The target was the bacterial large ribosomal subunit protein bL21.

Target sequence: MHAIFKTGGKQYRVKAGDEFNVEKLADAEAGSEITFDSVLAVGDGDDIAVGQPLVEGATVKATVVDNHRGPKIIVFKKKRRKKYRKKQGHRQSFTRIRITDVVAG

Starting antibody Fv, numbered sequentially along each chain: VH: QVQLQQSGPEDVKPGASVKISCKASGYSISDDDLAWNWVKQSPGKGLEWLAHIFLIGFTDYNPSLKSRATLTVDKSSSTVYLELRSLTSEDSSVYYCARSAKLDGSYKMVYWGQGTTVTVSS VL: DIVMTQTPSSLPVSLGDQASISCRSSQSLVNRKGDNKLEWYLQKPGQSPKLLIYKASNRYSGVPDRFSGSGSGTDFTLKISRVEAEDLGIYYCFQGPSDPFTFGAGTKLELK

Predicted starting complex, target first:
């Protein structure tokens, strides 16, 4: 059973057991269970339900693994005439989740 | 009425790649019915399902392709592409595209292209 | 992979004969809804395959009623009550419940 669901402005294709980072989820504590109902498609084989835009009754269940910030990335700016270089640091906030169940509705 | 037109025949050498196109014309029944398949027919072996793509984001490949294949879709031109890499003589076949229609809650291969002959010879 | 076994491989007929083609799957083709997910395709000489039957027994639009599908679970049959010249070609069964999807090896319906 696979689903496509949307969270944090991004879409994910998932099955039970998948583990990955999403955009930070408000009020999500490590070890808690989250249910996503923004399911765009769900199914197996040639039996795929496609939402318009959402599949009614379909859900994706997950456990919060942790909340963290990603590694620091460095952004360079360079001016041609002066060999100017500028470093800027940025760290993205994430929630790591593990998919526990995909319910077709 | 949906009509599928595939690209012309390919004569290639072992180790090469080929990219076959499949263009839909006519009007679509519904955007949620847009599912595409590729089917291979080799001499003496009949039909083999290769891959499908649902435009919402389900893409699956027959493991027999050994990760040598990629499906892509150009929505603006209603064209699906099958790329096959690292070709051998076993890849010499006719390749069909098929667009599915939703029949009684599931997707069935209803609209078929004319086939593209690929010949791999040294 | 689900193996689809068709018999016979070749079926010589005279026009007007009844024809019967068997397809057996290595696993049940029943989905969670209780549907038998077996399809039949006909490929006429020089043509692309065409869908005849879906869900084991449902004729696709425009398929003549001399074609009938039956069976359940792992054993399926396609019957043609009165063979016509346009029915000649290769018949394939196909399963879609299990990835990868698989075809039978085909049954060639040909004149004696």
């Amino acid at each position: 059973m696979h689903a496509i669901f949307k969270t944090g402005g991004k879409q994910y294709r998932v099955k039970a057991g998948d583990e990955f980072n999403v955009e930070k989820l408000a009020d999500a504590e490590a070890g808690s269970e989250i249910t996503f109902d923004s399911v765009l498609a769900v199914g197996d084989g040639d039996d795929i339900a496609v939402g318009q835009p959402l599949v009614e009754g379909a859900t994706v269940k997950a456990t919060v693994v942790d909340n963290h910030r990603g590694p620091k990335i460095i952004v360079f700016k360079k001016k041609r005439r002066k060999k100017y270089r500028k470093k800027q640091g940025h760290r993205q906030s994430f929630t790591r989740i593990r998919i526990t169940d995909v319910v077709a509705g | 009425q949906v009509q599928l037109q595939q690209s012309g025949p390919e004569d290639v050498k072992p180790g090469a790649s080929v990219k076959i196109s499949c263009k839909a014309s006519g009007y679509s029944i519904s955007d949620d019915d847009l599912a595409w398949n590729w089917v291979k027919q080799s001499p003496g072996k009949g039909l083999e399902w290769l891959a499908h793509i649902f435009l919402i984001g389900f893409t699956d490949y027959n493991p027999s392709l050994k990760s040598r294949a990629t499906l892509t879709v150009d929505k603006s031109s209603s064209t699906v592409y099958l790329e096959l890499r690292s070709l051998t003589s076993e890849d010499s076949s006719v390749y069909y595209c098929a667009r599915s229609a939703k029949l009684d809650g599931s997707y069935k291969m209803v609209y078929w292209g004319q086939g593209t002959t690929v010949t791999v010879s040294s | 992979d689900i193996v689809m076994t068709q018999t016979p491989s070749s079926l010589p007929v005279s026009l007007g004969d009844q024809a019967s083609i068997s397809c057996r799957s290595s696993q049940s083709l029943v989905n969670r809804k209780g549907d038998n997910k077996l399809e039949w395709y006909l490929q006429k000489p020089g043509q692309s395959p065409k869908l005849l039957i879906y869900k084991a027994s449902n004729r696709y639009s425009g398929v003549p009623d001399r074609f009938s599908g039956s069976g359940s679970g792992t054993d399926f049959t396609l019957k043609i009550s009165r063979v016509e010249a346009e029915d000649l070609g290769i018949y394939y069964c196909f399963q879609g419940p299990s990835d990868p999807f698989t075809f039978g090896a085909g049954t060639k319906l040909e004149l004696k």

Every structure and binding effect described here was a computational prediction, not a measurement.

The first variant changed F to Y at heavy-chain position 54, F to K at heavy-chain 58 and R to K at light-chain 32. In the starting design, F54 rested on target I48, F58 nestled among target H2, A3, I4, R13, A41 and I48, and R32 formed a salt bridge with target D44. The replacements made predicted binding much weaker, and no reliable pose emerged. Putting a charge into a largely nonpolar site beside target R13 was a plausible cause. The starting design remained the reference, the best so far, on which the next variant was built.

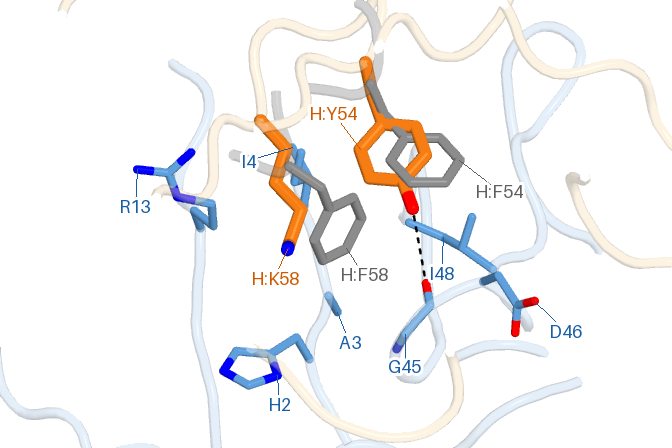
Heavy-chain F to K at 58 and F to Y at 54 near target I4, R13 and I48, with old side chains gray, new ones orange and target residues blue. Here and below, any dashes link polar atoms that lie close in one sampled model; some don't hold up in repeat predictions, and the text doesn't count them.

Next came D to T at heavy-chain 32, F to G at heavy-chain 54 and R to H at light-chain 32. Heavy-chain D32 had only grazed target V50 and Q52, while the other two engaged target I48 and D44. This variant's predicted affinity decreased sharply. Its pose was uncertain, but losing both a packing ring and a dependable positive charge may have mattered.

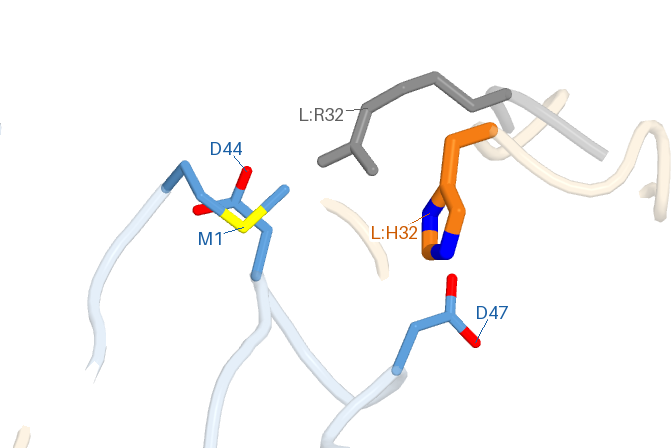
Light-chain R to H at 32, overlaid on the earlier pose, with target M1, D44 and D47.

Another variant combined Y to S at heavy-chain 107, K to H at heavy-chain 108 and N to H at light-chain 31. Y107 lay against target I48 and shared a backbone hydrogen bond with target D46, K108 paired with D46's charge, and N31 hydrogen-bonded to target D47. Following these replacements, the antibody was predicted to bind more weakly. The model could not place it reliably, possibly because small S and mostly neutral H offered this acidic loop less packing and charge.

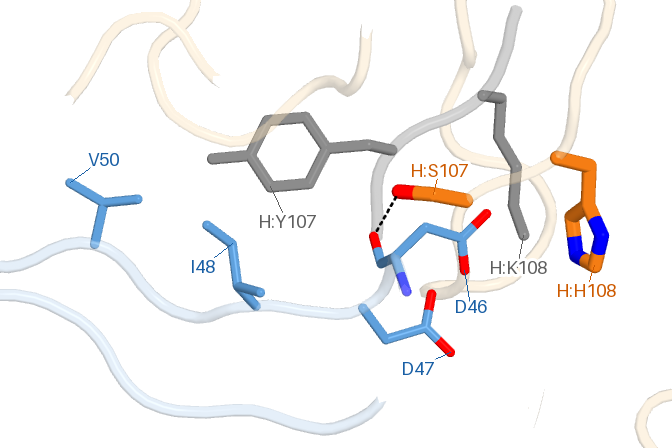
Heavy-chain Y to S at 107 and K to H at 108, with target D46, D47 and I48.

Three heavy-chain replacements followed: D to L at 32, L to D at 34 and Y to W at 107. D32 was peripheral, L34 had no lasting target contact, and Y107 met target D46 and I48. This variant was a stronger predicted hit and became the reference. W107 kept the old contacts and added a hydrogen bond to the backbone of target I48, while L32 and D34 scarcely engaged the target. The indole, which can both pack and donate a hydrogen bond, was the likeliest contributor, though it was not tested alone.

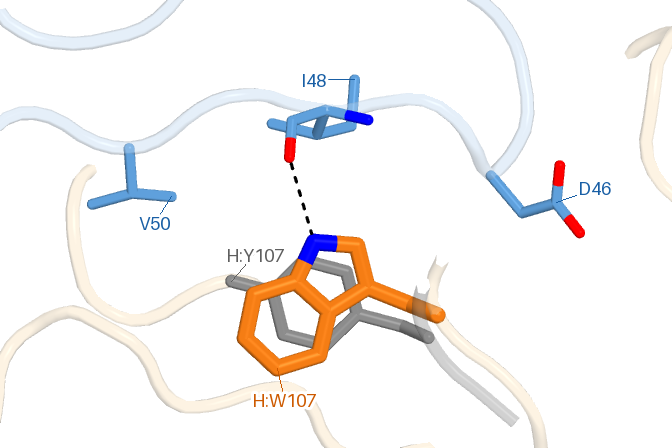
Heavy-chain Y to W at 107, with target D46, I48 and V50.

The heavy chain then received G to V at 57, which brushed target I4 and R13, and K to P at 108, which salt-bridged target D46. For this pair, predicted binding was far lower, with no trustworthy pose. P removed a charge partner, and either replacement could have strained its loop.

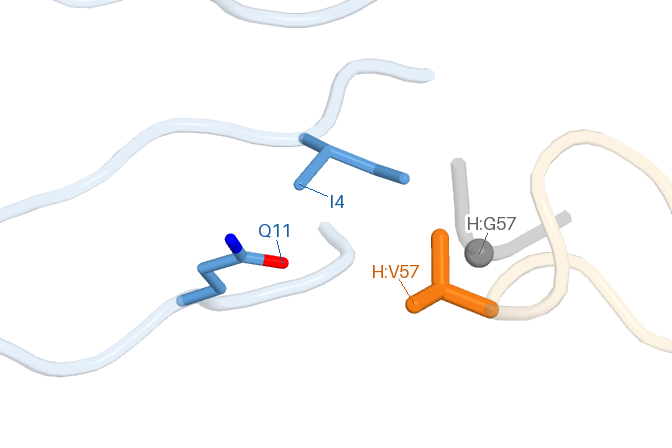
Heavy-chain G to V at 57, with target I4 and Q11.

F to Y at heavy-chain 58, the ring lodged between target I4 and I48, was paired with E to N at light-chain 39, whose negative charge sat near target D46. Together they made modelled binding weaker. N39 removed the like charge, and slight shifts added packing elsewhere, but Y58 lost touch with target H2, A3 and A41. The hydroxyl probably kept the ring from seating fully.

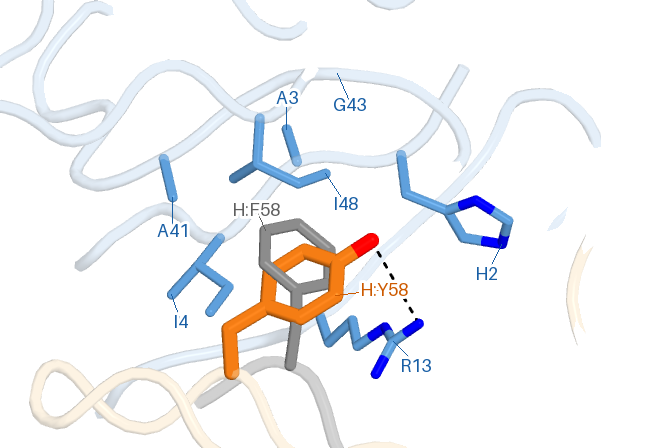
Heavy-chain F to Y at 58, with target H2, A3, I4, R13, A41 and I48.

F to Y at heavy-chain 58 was tried again with G to R at heavy-chain 57, near target I4, and G to A at light-chain 96, whose backbone bonded to that of target D46. The variant's predicted affinity decreased. A96 kept its bond and added packing on D46, and R57 found no stable partner. Y58 shed the same contacts as before, strengthening the suspicion against the hydroxyl.

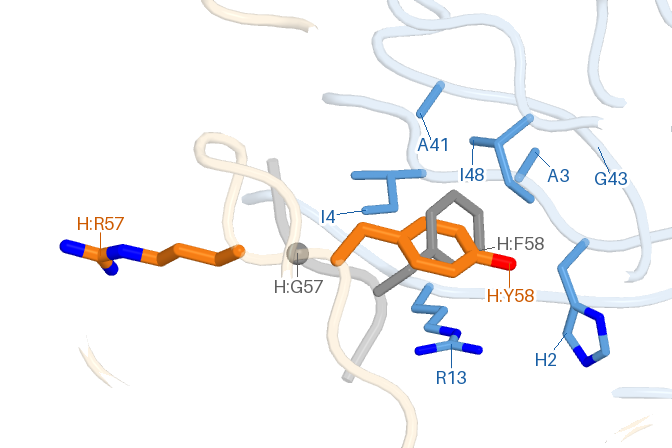
Heavy-chain F to Y at 58 and G to R at 57, with target I4, R13, A41 and I48.

The next set was F to W at heavy-chain 54, F to S at heavy-chain 58 and F to E at light-chain 101. The old rings covered target I48, the patch around I4, and G45, respectively. Following these replacements, the antibody was expected to bind far more weakly. No convincing pose formed; S58 presumably left its site unfilled, and E101 risked repulsion from the acidic loop.

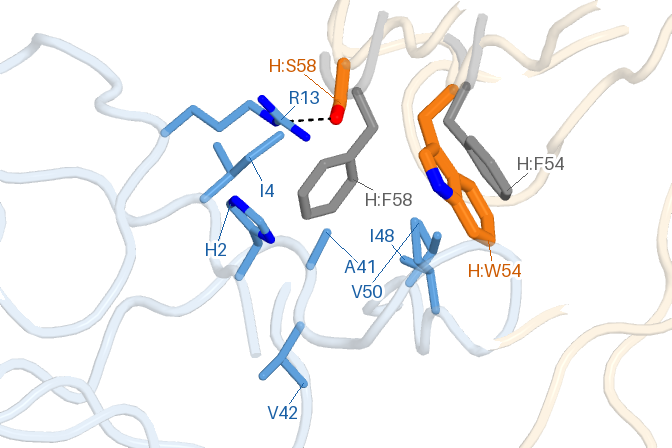
Heavy-chain F to S at 58 and F to W at 54, with target I4, R13, A41 and I48.

Another variant changed D to M at heavy-chain 33, on the fringe of target V50 and Q52, and F to W at heavy-chain 58, in the I4 patch. It was a comparable predicted hit to the reference and was not kept. M33 leaned on target Q52, while W58 gave up target A3 but reached V42 and G43. The site apparently had room for a larger aromatic ring.

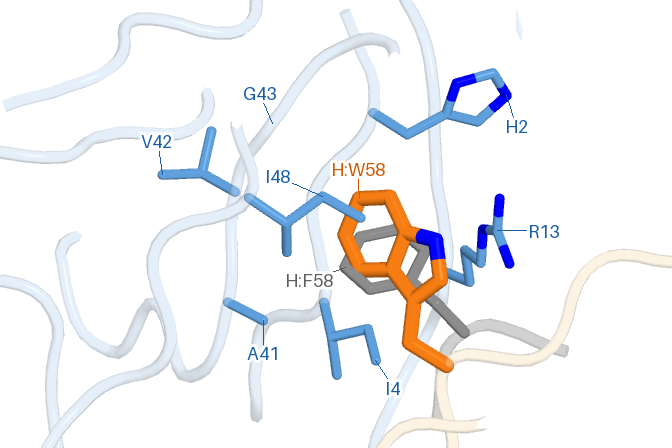
Heavy-chain F to W at 58, with target I4, R13, A41, V42, G43 and I48.

T to S at heavy-chain 59, whose backbone hydrogen-bonded to target R13, came with N to R at light-chain 31, a partner of target D47. For these replacements, computed binding was much lower. S59 kept its bond, but R31 made no consistent contact, and light-chain K37 lost its salt bridge to target D46. The long R may have disturbed its own loop without reaching an acid.

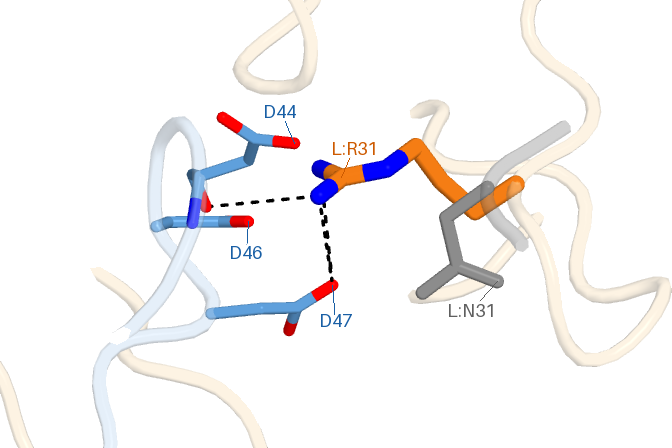
Light-chain N to R at 31, with target D44, D46 and D47.

Then came F to L at heavy-chain 58, G to R at heavy-chain 105 and F to P at light-chain 101. F58 filled the I4 patch, G105 skimmed target D47, and F101 covered target G45. These made predicted binding much weaker and left the pose unresolved. Nonpolar character alone may not have replaced the broad rings, though R105 could also have interfered.

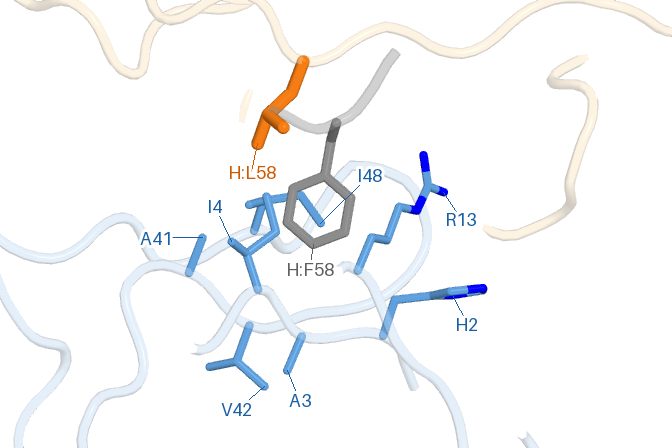
Heavy-chain F to L at 58, overlaid on the earlier pose, with target I4, R13, A41 and I48.

The following variant carried I to V at heavy-chain 56, K to S at light-chain 37 and P to Y at light-chain 97. I56 contacted target I4, L40, A41 and V50, K37 salt-bridged target D46 and D47, and P97 hardly reached target G45. Its predicted affinity increased, and it became the reference. V56 kept all but I4, S37 hydrogen-bonded to D46, and Y97 stayed marginal. Light-chain K33 now packed and paired with target D47, which light-chain N31 and heavy-chain S106 released. This rearrangement may have suited the acidic loop, but no single replacement could be credited.

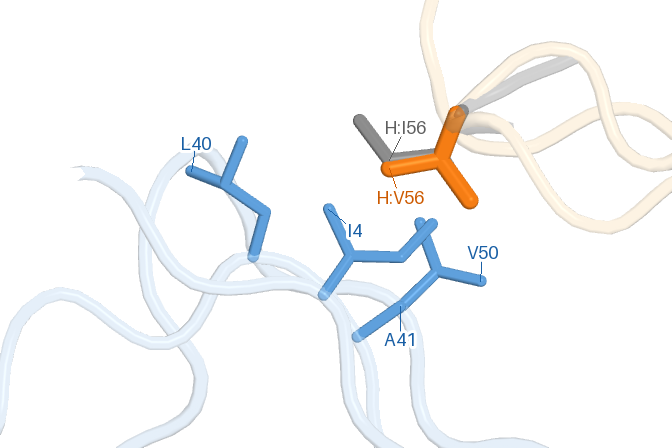
Heavy-chain I to V at 56, with target I4, L40, A41 and V50.

The heavy chain next took T to I at 59, backbone-bonded to target R13, and S to L at 100, which had no regular target contact. Following these replacements, the antibody was predicted to bind more strongly, making this the new reference. I59 kept the bond and L100 remained unengaged, so the contacts did not explain the gain.

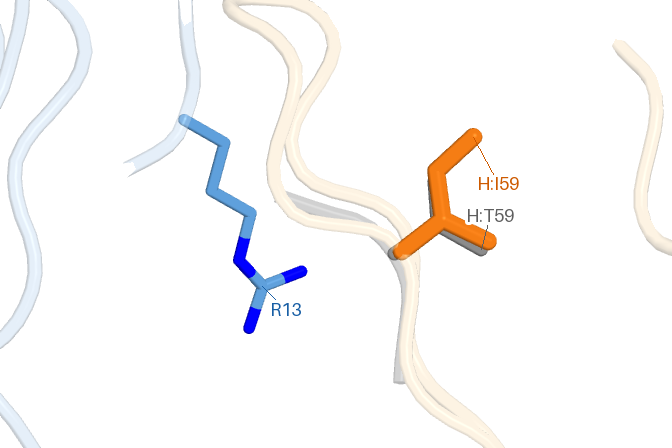
Heavy-chain T to I at 59, with target R13.

A further heavy-chain variant changed F to M at 54, G to F at 57 and K to R at 102. F54 sat on target I48, G57 bordered I4 and R13, and K102 lightly touched I48, A49 and V50. It was a far weaker predicted hit than the reference. M54 still met I48, and R102 remained peripheral. F57 reached target I4, Q11 and L40, but heavy-chain V56 lost its packing, suggesting that the new ring displaced its neighbor.

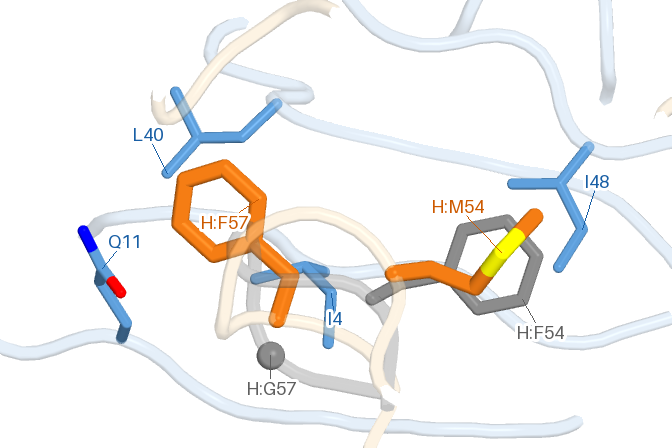
Heavy-chain G to F at 57 and F to M at 54, with target I4, Q11, L40 and I48.

V to M at heavy-chain 56, which touched target L40, A41 and V50, was combined with K to M at light-chain 33, the partner of target D47. For this combination, predicted binding was much lower. M56 lost A41, and M33 only brushed D47. The lost salt bridge and a poorer fit of the longer, flexible M56 were both plausible causes.

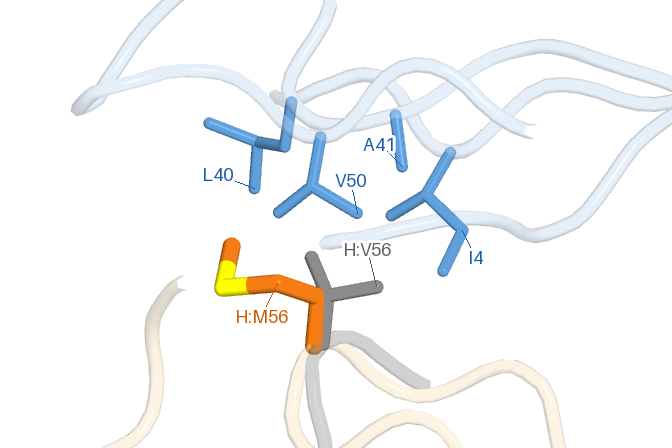
Heavy-chain V to M at 56, with target I4, L40, A41 and V50.

G to W at heavy-chain 57, beside target I4, came with K to H at light-chain 33 and F to R at light-chain 101, which had engaged target D47 and G45. These made expected binding far weaker. H33 hydrogen-bonded to D47 and R101 to the G45 backbone, replacing a salt bridge and ring packing. W57 covered target I4, L40, A41 and V50, while heavy-chain V56 again lost its hold. The added bulk seemed to compete with existing contacts.

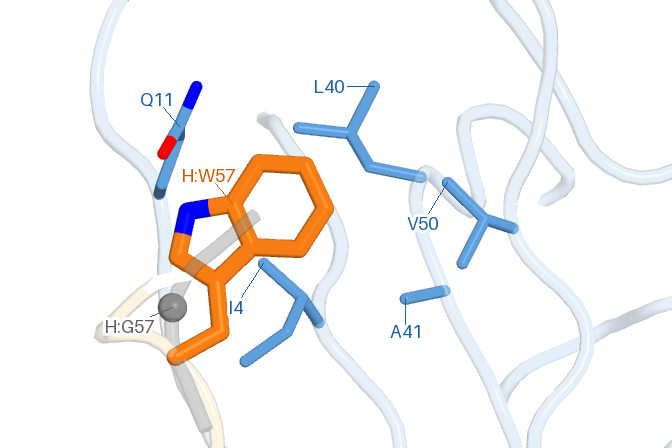
Heavy-chain G to W at 57, with target I4, L40, A41 and V50.

The best design overall was the reference established by the replacements at heavy-chain 59 and 100. It carried heavy-chain L32, D34, V56, I59, L100 and W107, plus light-chain S37 and Y97. Its interface was modelled with confidence, and its predicted binding was far stronger than the starting design's.

Final sequence: VH: QVQLQQSGPEDVKPGASVKISCKASGYSISDLDDAWNWVKQSPGKGLEWLAHIFLVGFIDYNPSLKSRATLTVDKSSSTVYLELRSLTSEDSSVYYCARLAKLDGSWKMVYWGQGTTVTVSS VL: DIVMTQTPSSLPVSLGDQASISCRSSQSLVNRKGDNSLEWYLQKPGQSPKLLIYKASNRYSGVPDRFSGSGSGTDFTLKISRVEAEDLGIYYCFQGYSDPFTFGAGTKLELK

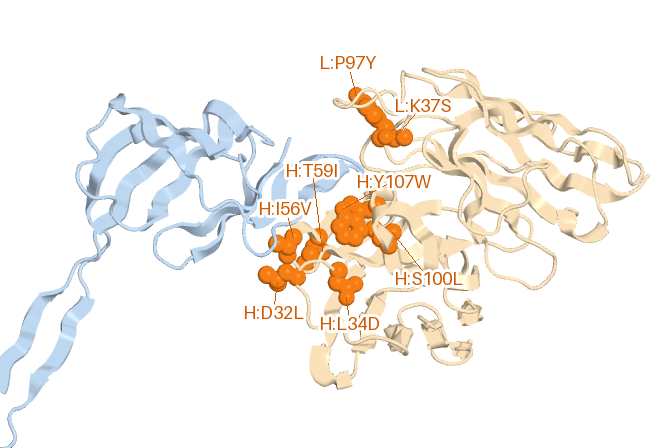
The final complex, with the target pale blue, the antibody pale orange and side chains that differ from the start as orange spheres.

The predictions favored nonpolar packing on the target's strands. That meant F at heavy-chain 58 between target I4, A41 and I48, with W apparently tolerated, F at heavy-chain 54 on I48, and compact V at heavy-chain 56 on L40, A41 and V50. Target R13 was held by the backbone of heavy-chain 59 and the charge of heavy-chain D60.

Around the target's acidic loop, they favored well-placed positive charges and hydrogen bonds: heavy-chain K108 and light-chain S37 for D46, and light-chain K33 for D47. Heavy-chain W107 and light-chain G96 bonded to the D46 backbone, W107 also gripped I48, and light-chain F101 covered G45.

The predictions argued against replacing heavy-chain G57, putting Y or a nonaromatic residue at heavy-chain 58, removing the charge at heavy-chain 108 or light-chain 33, or losing the ring at light-chain 101. Because replacements always came in groups, these preferences remained inferences.